The target is acylphosphatase from Coriobacteriales.

Target sequence: MRRIRLSFTGEVQGVGFRWTARIVAERVGCSGWVRNECDGSVSMELQGTNEQISAWFGGFAGVYAHRPLDYRIARKEDVEPVRGERGFAVRF

Starting antibody Fv, with VH and VL each numbered sequentially: VH: QVQLLESGGGLVQPGGSLRLSCAASGFNFFYYIMSWVRQAPGKGLEWVSGIGQVIDVIYYADSVKGRFTISRDNSKNTLYLQMNSLRAEDTAVYYCARNNTLDDGSPFIAYWGQGTLVTVSS VL: QSVLTQPPSASGTPGQRVTISCSGSSSNIGRGYVSWYQQLPGTAPKLLIYKNNERPSGVPDRFSGSKSGTSASLAISGLQSEDEADYYCSAIDSSSGATVFGGGTKLTVL

Co-folded model of the target and the binder:
């Protein structure tokens, strides 16, 4: 199990970003959360196996394959896994 | 170990059809973007089609759009390429490919099968 | 015609360093990552470099990759006779979403 903390910048709020992040996380079996931040960025923690996390990135990018979303990962860091976490939540 | 085994190649007349299969083993097939790449005799590599792992996102090269259909059956760990309205220029070795995904979501081909030959000739 | 441009051939002598160029555009190499594939005669391609400069397990460190702007380069140091092969660069083209390849470079070891 591995957990990463992400910060996304660009045109990432008000465009269904958090909804997409949750749907893909649920389908690949990742747990965690996603949240809009006051500075216009989106923060996320994503937990799963290396395989599941990699599938999240591929699946998320795939949603925007024909309608590119202008975003970038401004920060990515490993964090301590949360034992027993289930599901993926949109936080407010 | 990752294994990809293509089958279904052969000789077919112009206008005909073939269905290629790729049996995958040694990894969790559901998690990976899969693709087909072809190589005409004595020529370079040409990407043909790709299919996403989580969302059914499908891409085709312009040269095969409307004639080829990529699909996958995750319960059988199998990738397919249905090729219709075949032309002489479709003659090639067809490779099954497993893509790994980078942290920006972009794929790259990490593993190749051995290939299956398709010959389109009268 | 290939989307990415490579020289059709390259050559070197054993022990030398050879570079193979790959030229693309802002919609592919300029935006994303480059991978390189080695194809030995009569065999399927094999991943050599991914993410511009990363080597998968089992690829010798004499193979290295780099990227600058819309161009990429594969370098092979300490050239050996078994390096005689075709080499292909590859990237994702953001305008089409497709994987694109260079035309390939046939490397001859003299």
């Amino acid at each position: 199990m591995r957990r990463i903390r992400l910060s996304f910048t660009g045109e990432v709020q008000g465009v269904g970003f958090r909804w997409t992040a949750r749907i893909v996380a649920e389908r690949v079996g990742c747990s965690g959360w996603v949240r809009n931040e006051c500075d216009g960025s989106v923060s996320m923690e994503l937990q799963g196996t290396n395989e599941q996390i990699s599938a999240w990135f591929g699946g998320f990018a795939g949603v925007y394959a024909h309608r590119p979303l202008d975003y970038r990962i401004a920060r990515k860091e490993d964090v301590e896994p949360v034992r027993g976490e289930r599901g993926f939540a949109v936080r407010f | 170990q990752v294994q990809l085994l293509e089958s279904g190649g052969g000789l077919v007349q112009p206008g005909g059809s073939l269905r290629l299969s790729c049996a995958a083993s040694g990894f969790n097939f559901f998690y990976y973007i899969m693709s087909w790449v072809r190589q005409a005799p004595g020529k370079g590599l040409e990407w043909v089609s790709g299919i996403g792992q989580v969302i059914d996102v499908i891409y085709y090269a312009d040269s095969v759009k409307g004639r080829f259909t990529i699909s996958r059956d995750n319960s059988k760990n199998t990738l397919y390429l249905q090729m219709n309205s075949l032309r002489a220029e479709d003659t090639a070795v067809y490779y099954c490919a497993r893509n790994n995904t980078l942290d920006d979501g972009s794929p790259f081909i990490a593993y190749w099968g051995q290939g299956t030959l398709v010959t389109v000739s009268s | 015609q290939s989307v990415l441009t490579q020289p059709p051939s390259a050559s070197g002598t054993p022990g030398q360093r050879v570079t193979i160029s790959c030229s693309g555009s802002s919609s592919n190499i300029g935006r994303g990552y480059v991978s390189w594939y080695q194809q030995l005669p009569g065999t399927a391609p094999k991943l050599l470099i991914y993410k511009n400069n990363e080597r998968p397990s089992g690829v010798p460190d004499r193979f290295s990759g780099s990227k600058s702007g819309t161009s990429a380069s594969l370098a092979i140091s300490g050239l050996q006779s078994e390096d005689e092969a075709d080499y292909y660069c590859s990237a994702i083209d953001s305008s089409s979403g497709a994987t694109v390849f260079g035309g390939g470079t046939k490397l001859t070891v003299l």

All structures here are computed rather than measured, so take every effect on binding as a prediction.

## Trial 1

We begin in CDR-H1 with VH p.Tyr31Glu, replacing a ring that rests against the target's Val28, Glu51, Gln52 and Ala55. It would seem that this edit leaves predicted affinity far lower. No reliable binding pose emerges. Glutamate probably gives up hydrophobic contact while bringing a negative charge near Glu51. The starting design remains our parent, the best so far.

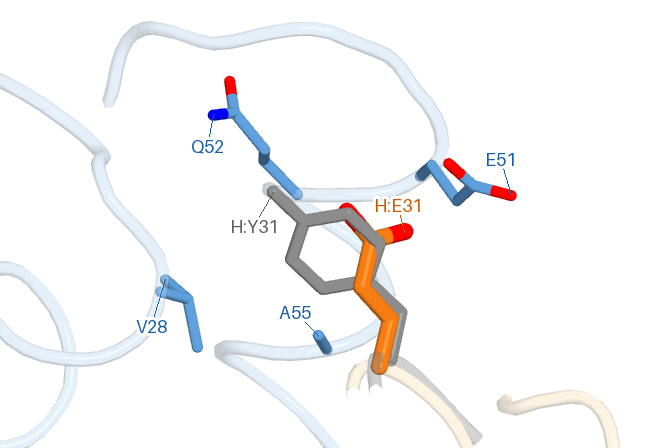
VH p.Tyr31Glu laid onto the parent's pose, with the old side chain gray, the new one orange, and target Val28, Glu51, Gln52 and Ala55 blue. These views use one predicted model apiece and draw its polar contacts as dashes; the discussion ignores those that don't recur across predictions.

## Trial 2

Next comes VH p.Tyr31Phe/p.Val57Ala, which removes that same ring's hydroxyl and trims a CDR-H2 valine touching target Gly62. Now, when it comes to this pair, predicted binding gets better. Both positions keep their partners, but the pose shifts. VH Ile33 reaches target Gly58, VH Gln53 gains a backbone hydrogen bond with target Arg27, and VH Asp103 forms a salt bridge with target Arg2. These gains may outweigh lost contacts with target Gly59 and Val63, though we can't credit either edit alone. Both carry forward.

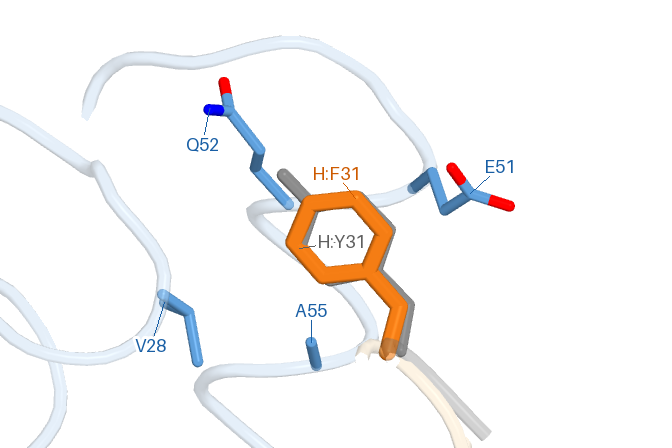
VH p.Tyr31Phe beside target Val28, Glu51, Gln52 and Ala55.

## Trial 3

VH p.Phe31His/p.Ala57Leu revisits both sites: the ring by target Val28 and Ala55, and the alanine against target Gly62. In silico, these edits should lower affinity sharply. The complex can't be modelled with confidence. Histidine may be too polar, leucine too bulky, or both.

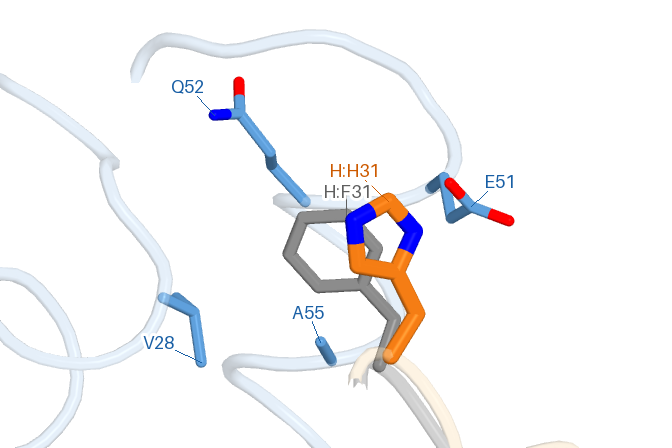
VH p.Phe31His laid onto the parent's pose, with target Val28, Glu51, Gln52 and Ala55.

## Trial 4

In CDR-H2, VH p.Gln53Glu puts a charge on the residue that shares a backbone hydrogen bond with target Arg27. For this variant, modelled binding probably deteriorates. Glutamate touches target Gly58 instead, and contacts vanish between VH Phe30, Tyr59 and Asp103 and target Arg27, His66 and Arg2, respectively. The side chain's size hardly changes, so charge is the likelier cause.

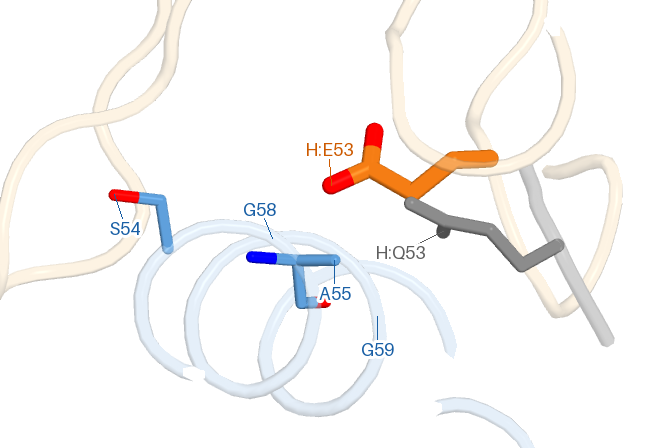
VH p.Gln53Glu near target Ser54, Ala55, Gly58 and Gly59.

## Trial 5

VH p.Phe31Val/VL p.Arg31Lys involves both chains. The phenylalanine covers the target patch around Val28, and the CDR-L1 arginine forms a salt bridge with target Asp70. Where these edits are made, predicted affinity slips a long way. There is no dependable pose to inspect. Valine may be too short for the patch, but the lysine could also contribute.

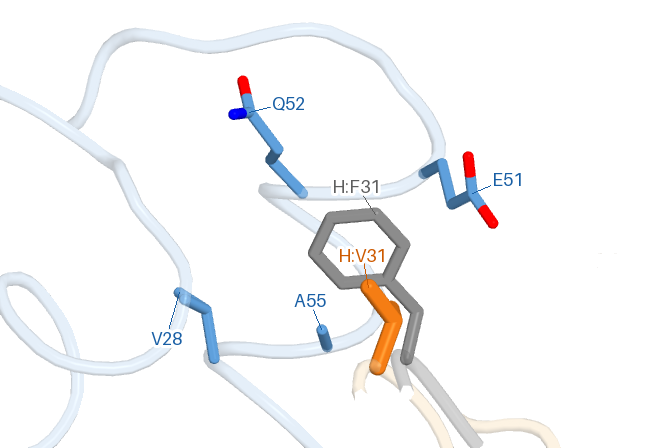
VH p.Phe31Val with target Val28, Glu51, Gln52 and Ala55.

## Trial 6

Let's move to CDR-H3 and VH p.Asp103Arg/p.Asp104Arg. Asp103 makes salt bridges with target Arg2 and Lys76 and leans on target Phe57, while Asp104 just grazes target Ile73 and Lys76. When the arginines are introduced, the complex is predicted to be much weaker. Its geometry becomes uncertain, but repulsion from the target's positive charges is a plausible explanation.

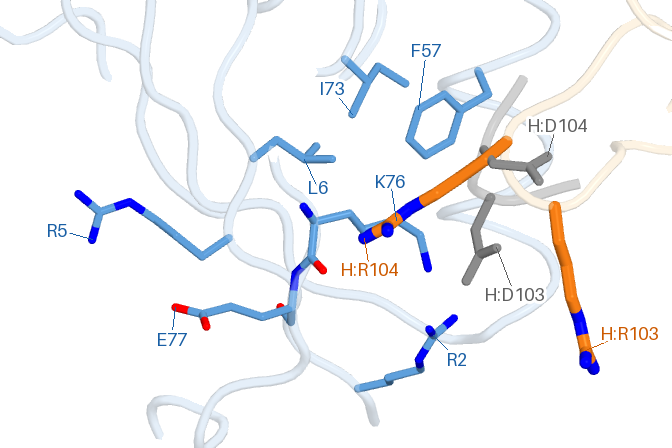
VH p.Asp103Arg/p.Asp104Arg laid onto the parent's pose, near target Arg2, Phe57, Ile73 and Lys76.

## Trial 7

VH p.Asp103Glu lengthens the acid facing target Arg2, Phe57 and Lys76 by one methylene. It would seem that this leaves computed affinity higher. Glutamate keeps the same partners. Elsewhere, VH Gln53 replaces VH Ile33 against target Gly58, and VH Phe30 and Gln53 lose their contacts with target Arg27. Extra reach may ease the salt-bridge geometry, although the contacts alone don't explain the gain. This becomes the parent.

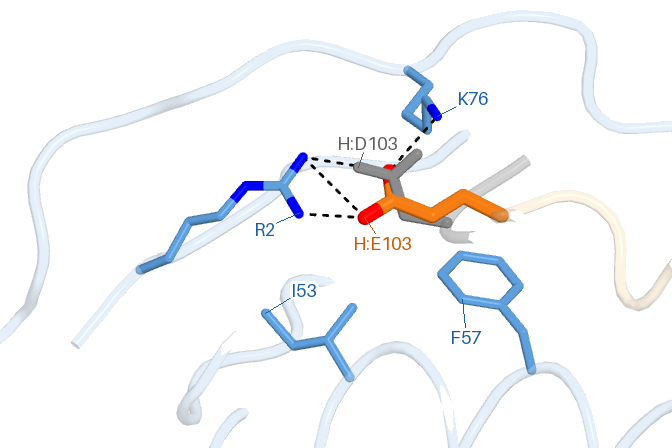
VH p.Asp103Glu among target Arg2, Ile53, Phe57 and Lys76.

## Trial 8

VH p.Tyr32His/p.Tyr59Ser replaces two tyrosines. The first lies against target Glu51 and hydrogen-bonds to it; the second meets target Ala65 and His66. Now, with this pair, predicted binding gets much worse. Histidine keeps the hydrogen bond but loses the packing, and serine only brushes His66. Lost aromatic surface probably matters, though we can't say which site matters more.

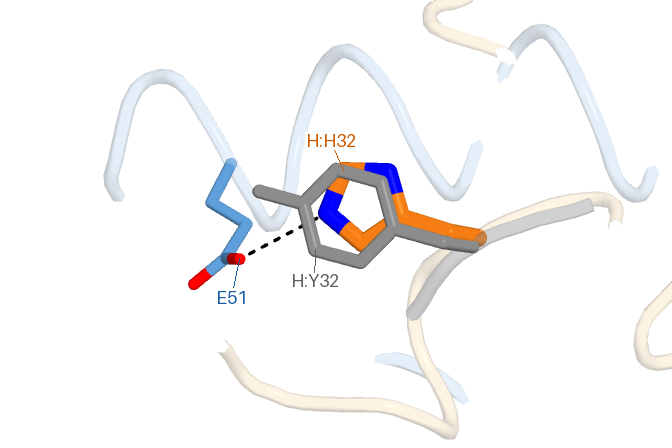
VH p.Tyr32His beside target Glu51.

## Trial 9

VH p.Gln53Glu returns, on a parent whose glutamine now rests against target Gly58. In silico, it should lower affinity greatly. Glutamate touches target Ala55 as well as Gly58, but neither can offset its charge. Both trials of this edit fit a penalty for pulling a carboxylate away from water.

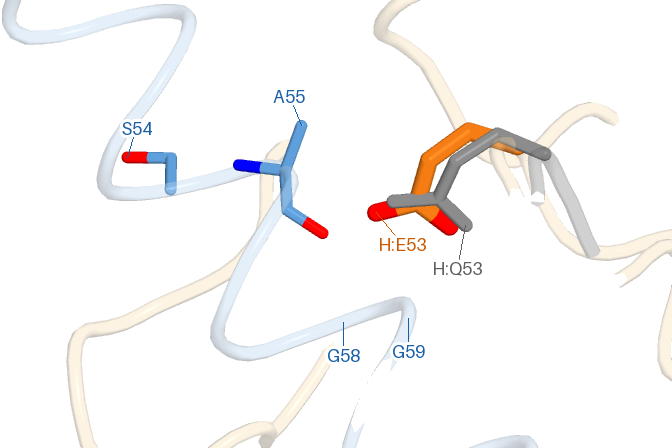
VH p.Gln53Glu alongside target Ser54, Ala55, Gly58 and Gly59.

## Trial 10

VH p.Gly52Asn/VL p.Ser96Thr changes residues in CDR-H2 and CDR-L3, neither in steady contact with the target. For this variant, modelled binding probably improves. The asparagine hydrogen-bonds to the backbone of target Gly58, while the threonine still finds no steady partner. VH Ile55 gains contact with target Gly59 and Gly62, and VH Asp56 forms a salt bridge with target Arg27. Meanwhile, VH Gln53, Ala57 and Ile58 give up contacts. A better-seated CDR-H2 is a reasonable inference, but neither edit is tested alone. Both join the parent.

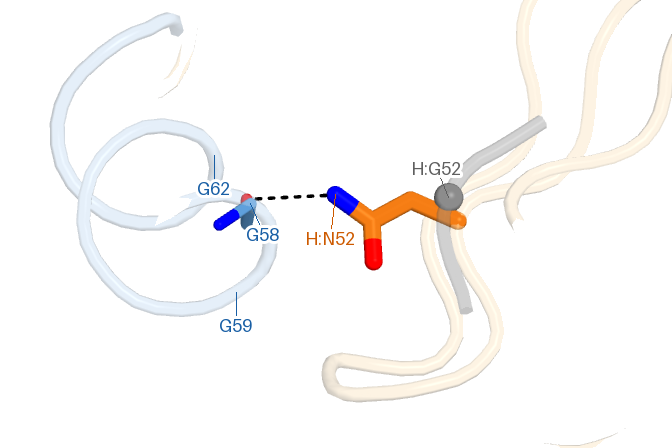
VH p.Gly52Asn with target Gly58, Gly59 and Gly62.

## Trial 11

Consider VH p.Ile55Val/p.Asp104Tyr. The isoleucine sits on the target helix at Gly59, Gly62 and Val63; the aspartate skims target Phe57, Ala61 and Ile73. Where these edits are made, expected affinity drops steeply. Without a trustworthy pose, we can only suggest that valine loses packing or that tyrosine crowds the interface.

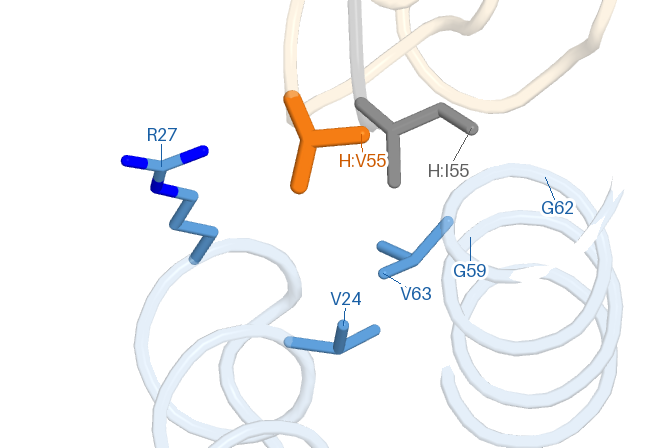
VH p.Ile55Val among target Val24, Arg27, Gly59, Gly62 and Val63.

## Trial 12

Back in CDR-H1, VH p.Asn28Thr alters a residue that scarcely reaches target Glu51. When it is introduced, the predicted complex is about as tight as before. Threonine adds hydrogen bonding to Glu51, partly through backbone, but this may merely replace bonds to water. We keep the parent.

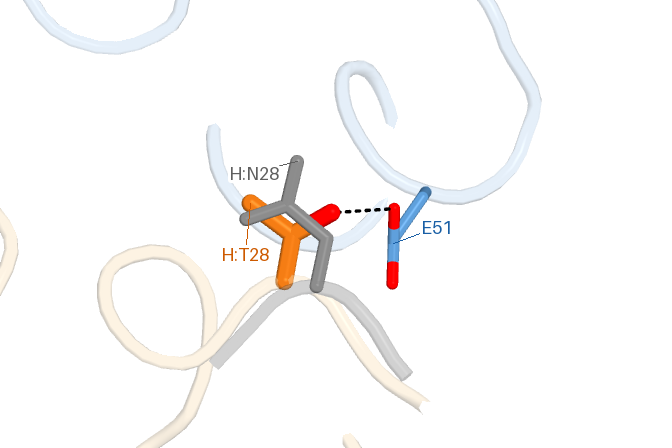
VH p.Asn28Thr next to target Glu51.

## Trial 13

VH p.Phe31Leu removes the ring lying against target Val28, Glu51, Gln52 and Ala55. It would seem that this leaves predicted affinity roughly where it was. Leucine reaches the same residues, suggesting that hydrophobic bulk matters more here than aromaticity. The parent retains phenylalanine.

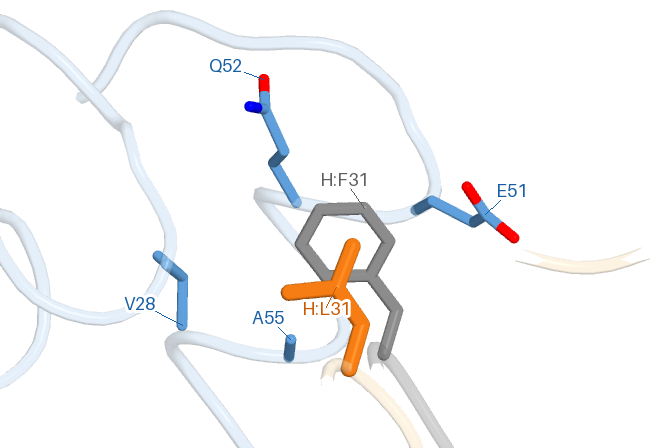
VH p.Phe31Leu against target Val28, Glu51, Gln52 and Ala55.

## Trial 14

VH p.Asn28Glu/p.Asp104Leu changes two residues with only glancing contacts, the first with target Glu51 and the second with target Phe57, Ala61 and Ile73. Now, when it comes to these edits, computed binding gets far worse. The new glutamate presses against Glu51, leucine meets target Tyr71 and Ile73, and VH Glu103 loses its salt bridge with target Arg2. Repulsion between the acids and the lost bridge could each contribute.

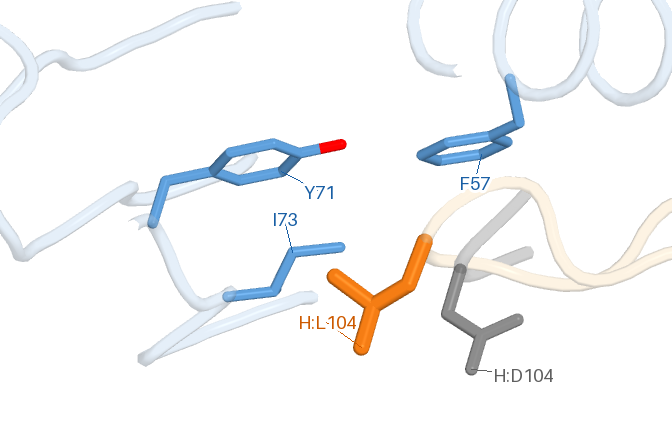
VH p.Asp104Leu with target Phe57, Tyr71 and Ile73.

## Trial 15

VH p.Asp104Glu extends that same aspartate at the fringe of target Phe57, Ala61 and Ile73. In silico, this should not appreciably alter affinity. The contacts remain just as faint, so the extra length apparently finds nothing useful. The parent stands.

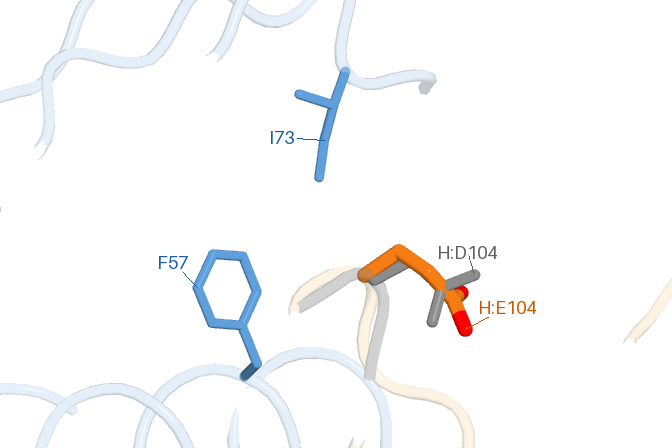
VH p.Asp104Glu near target Phe57 and Ile73.

## Trial 16

VH p.Asp56Pro replaces the CDR-H2 acid paired with target Arg27. For this variant, modelled binding probably deteriorates. Proline makes no lasting target contact, although VH Tyr59 picks up target Ala65. The missing salt bridge is the likely cost, and proline may also constrain the loop.

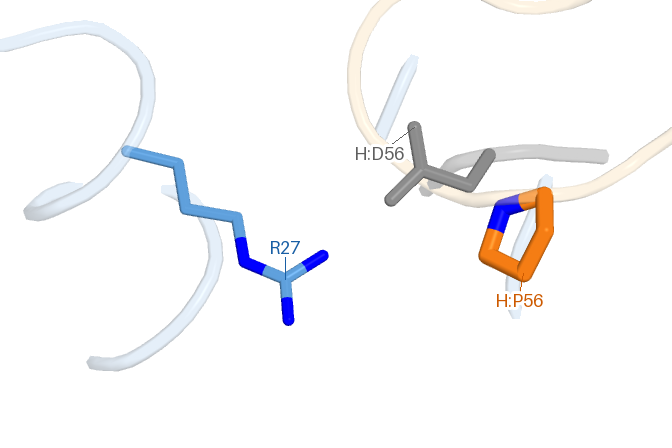
VH p.Asp56Pro beside target Arg27.

## Trial 17

VH p.Phe31Tyr/VL p.Tyr33Asp restores the hydroxyl on the ring by target Val28 and changes a CDR-L1 residue with no steady target partner. Where these edits are made, predicted affinity is essentially preserved. VH Tyr31 hydrogen-bonds to target Gln52 but leaves Val28. Other contacts appear with target Ile53, Gly58 and Pro68, while VH Tyr59 loses target His66. Gains and losses may cancel, and the parent stays.

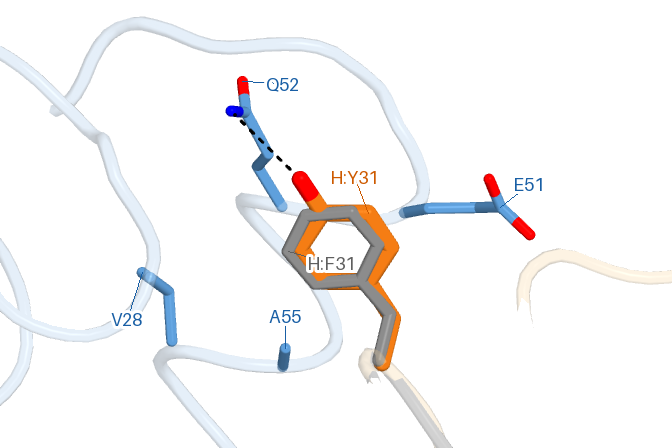
VH p.Phe31Tyr with target Val28, Glu51, Gln52 and Ala55.

## What this target wants

The best design comes from trial 10 and is predicted to bind far better than the start. It carries VH p.Tyr31Phe/p.Gly52Asn/p.Val57Ala/p.Asp103Glu and VL p.Ser96Thr.

Its sequence: VH: QVQLLESGGGLVQPGGSLRLSCAASGFNFFFYIMSWVRQAPGKGLEWVSGINQVIDAIYYADSVKGRFTISRDNSKNTLYLQMNSLRAEDTAVYYCARNNTLEDGSPFIAYWGQGTLVTVSS VL: QSVLTQPPSASGTPGQRVTISCSGSSSNIGRGYVSWYQQLPGTAPKLLIYKNNERPSGVPDRFSGSKSGTSASLAISGLQSEDEADYYCSAIDSSTGATVFGGGTKLTVL

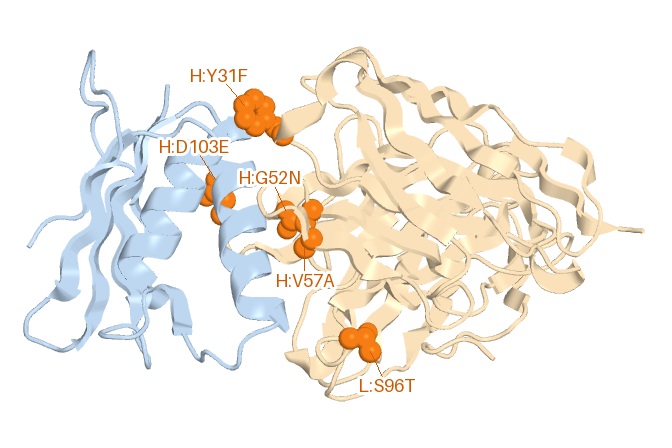
The whole final complex, with the target pale blue, the binder pale orange, and side chains that differ from the start as orange spheres.

So what do the predictions favor? In CDR-H1, they favor a sizeable hydrophobic side chain at VH 31, phenylalanine or leucine, over target Val28 and Ala55, with VH Tyr32 engaging target Glu51. In CDR-H3, they favor an acid at VH 103 facing target Arg2 and Lys76. Glutamate over aspartate there is the only improvement isolated to a single edit.

Along the target's glycine-rich helix, the favored model uses VH Asn52 to hydrogen-bond to the backbone, with VH Val54, Ile55, Tyr59 and Thr101 supplying close packing. VH Asp56 provides an acid for target Arg27.

The predictions argue against glutamate at VH 53 and proline at VH 56. Less certainly, because those edits come in pairs, they disfavor arginines at VH 103 and 104, bulky hydrophobes at VH 104, an acid at VH 28, and smaller side chains at VH 32, 55 and 59. At VH 31, they say to avoid glutamate, and possibly histidine and valine too.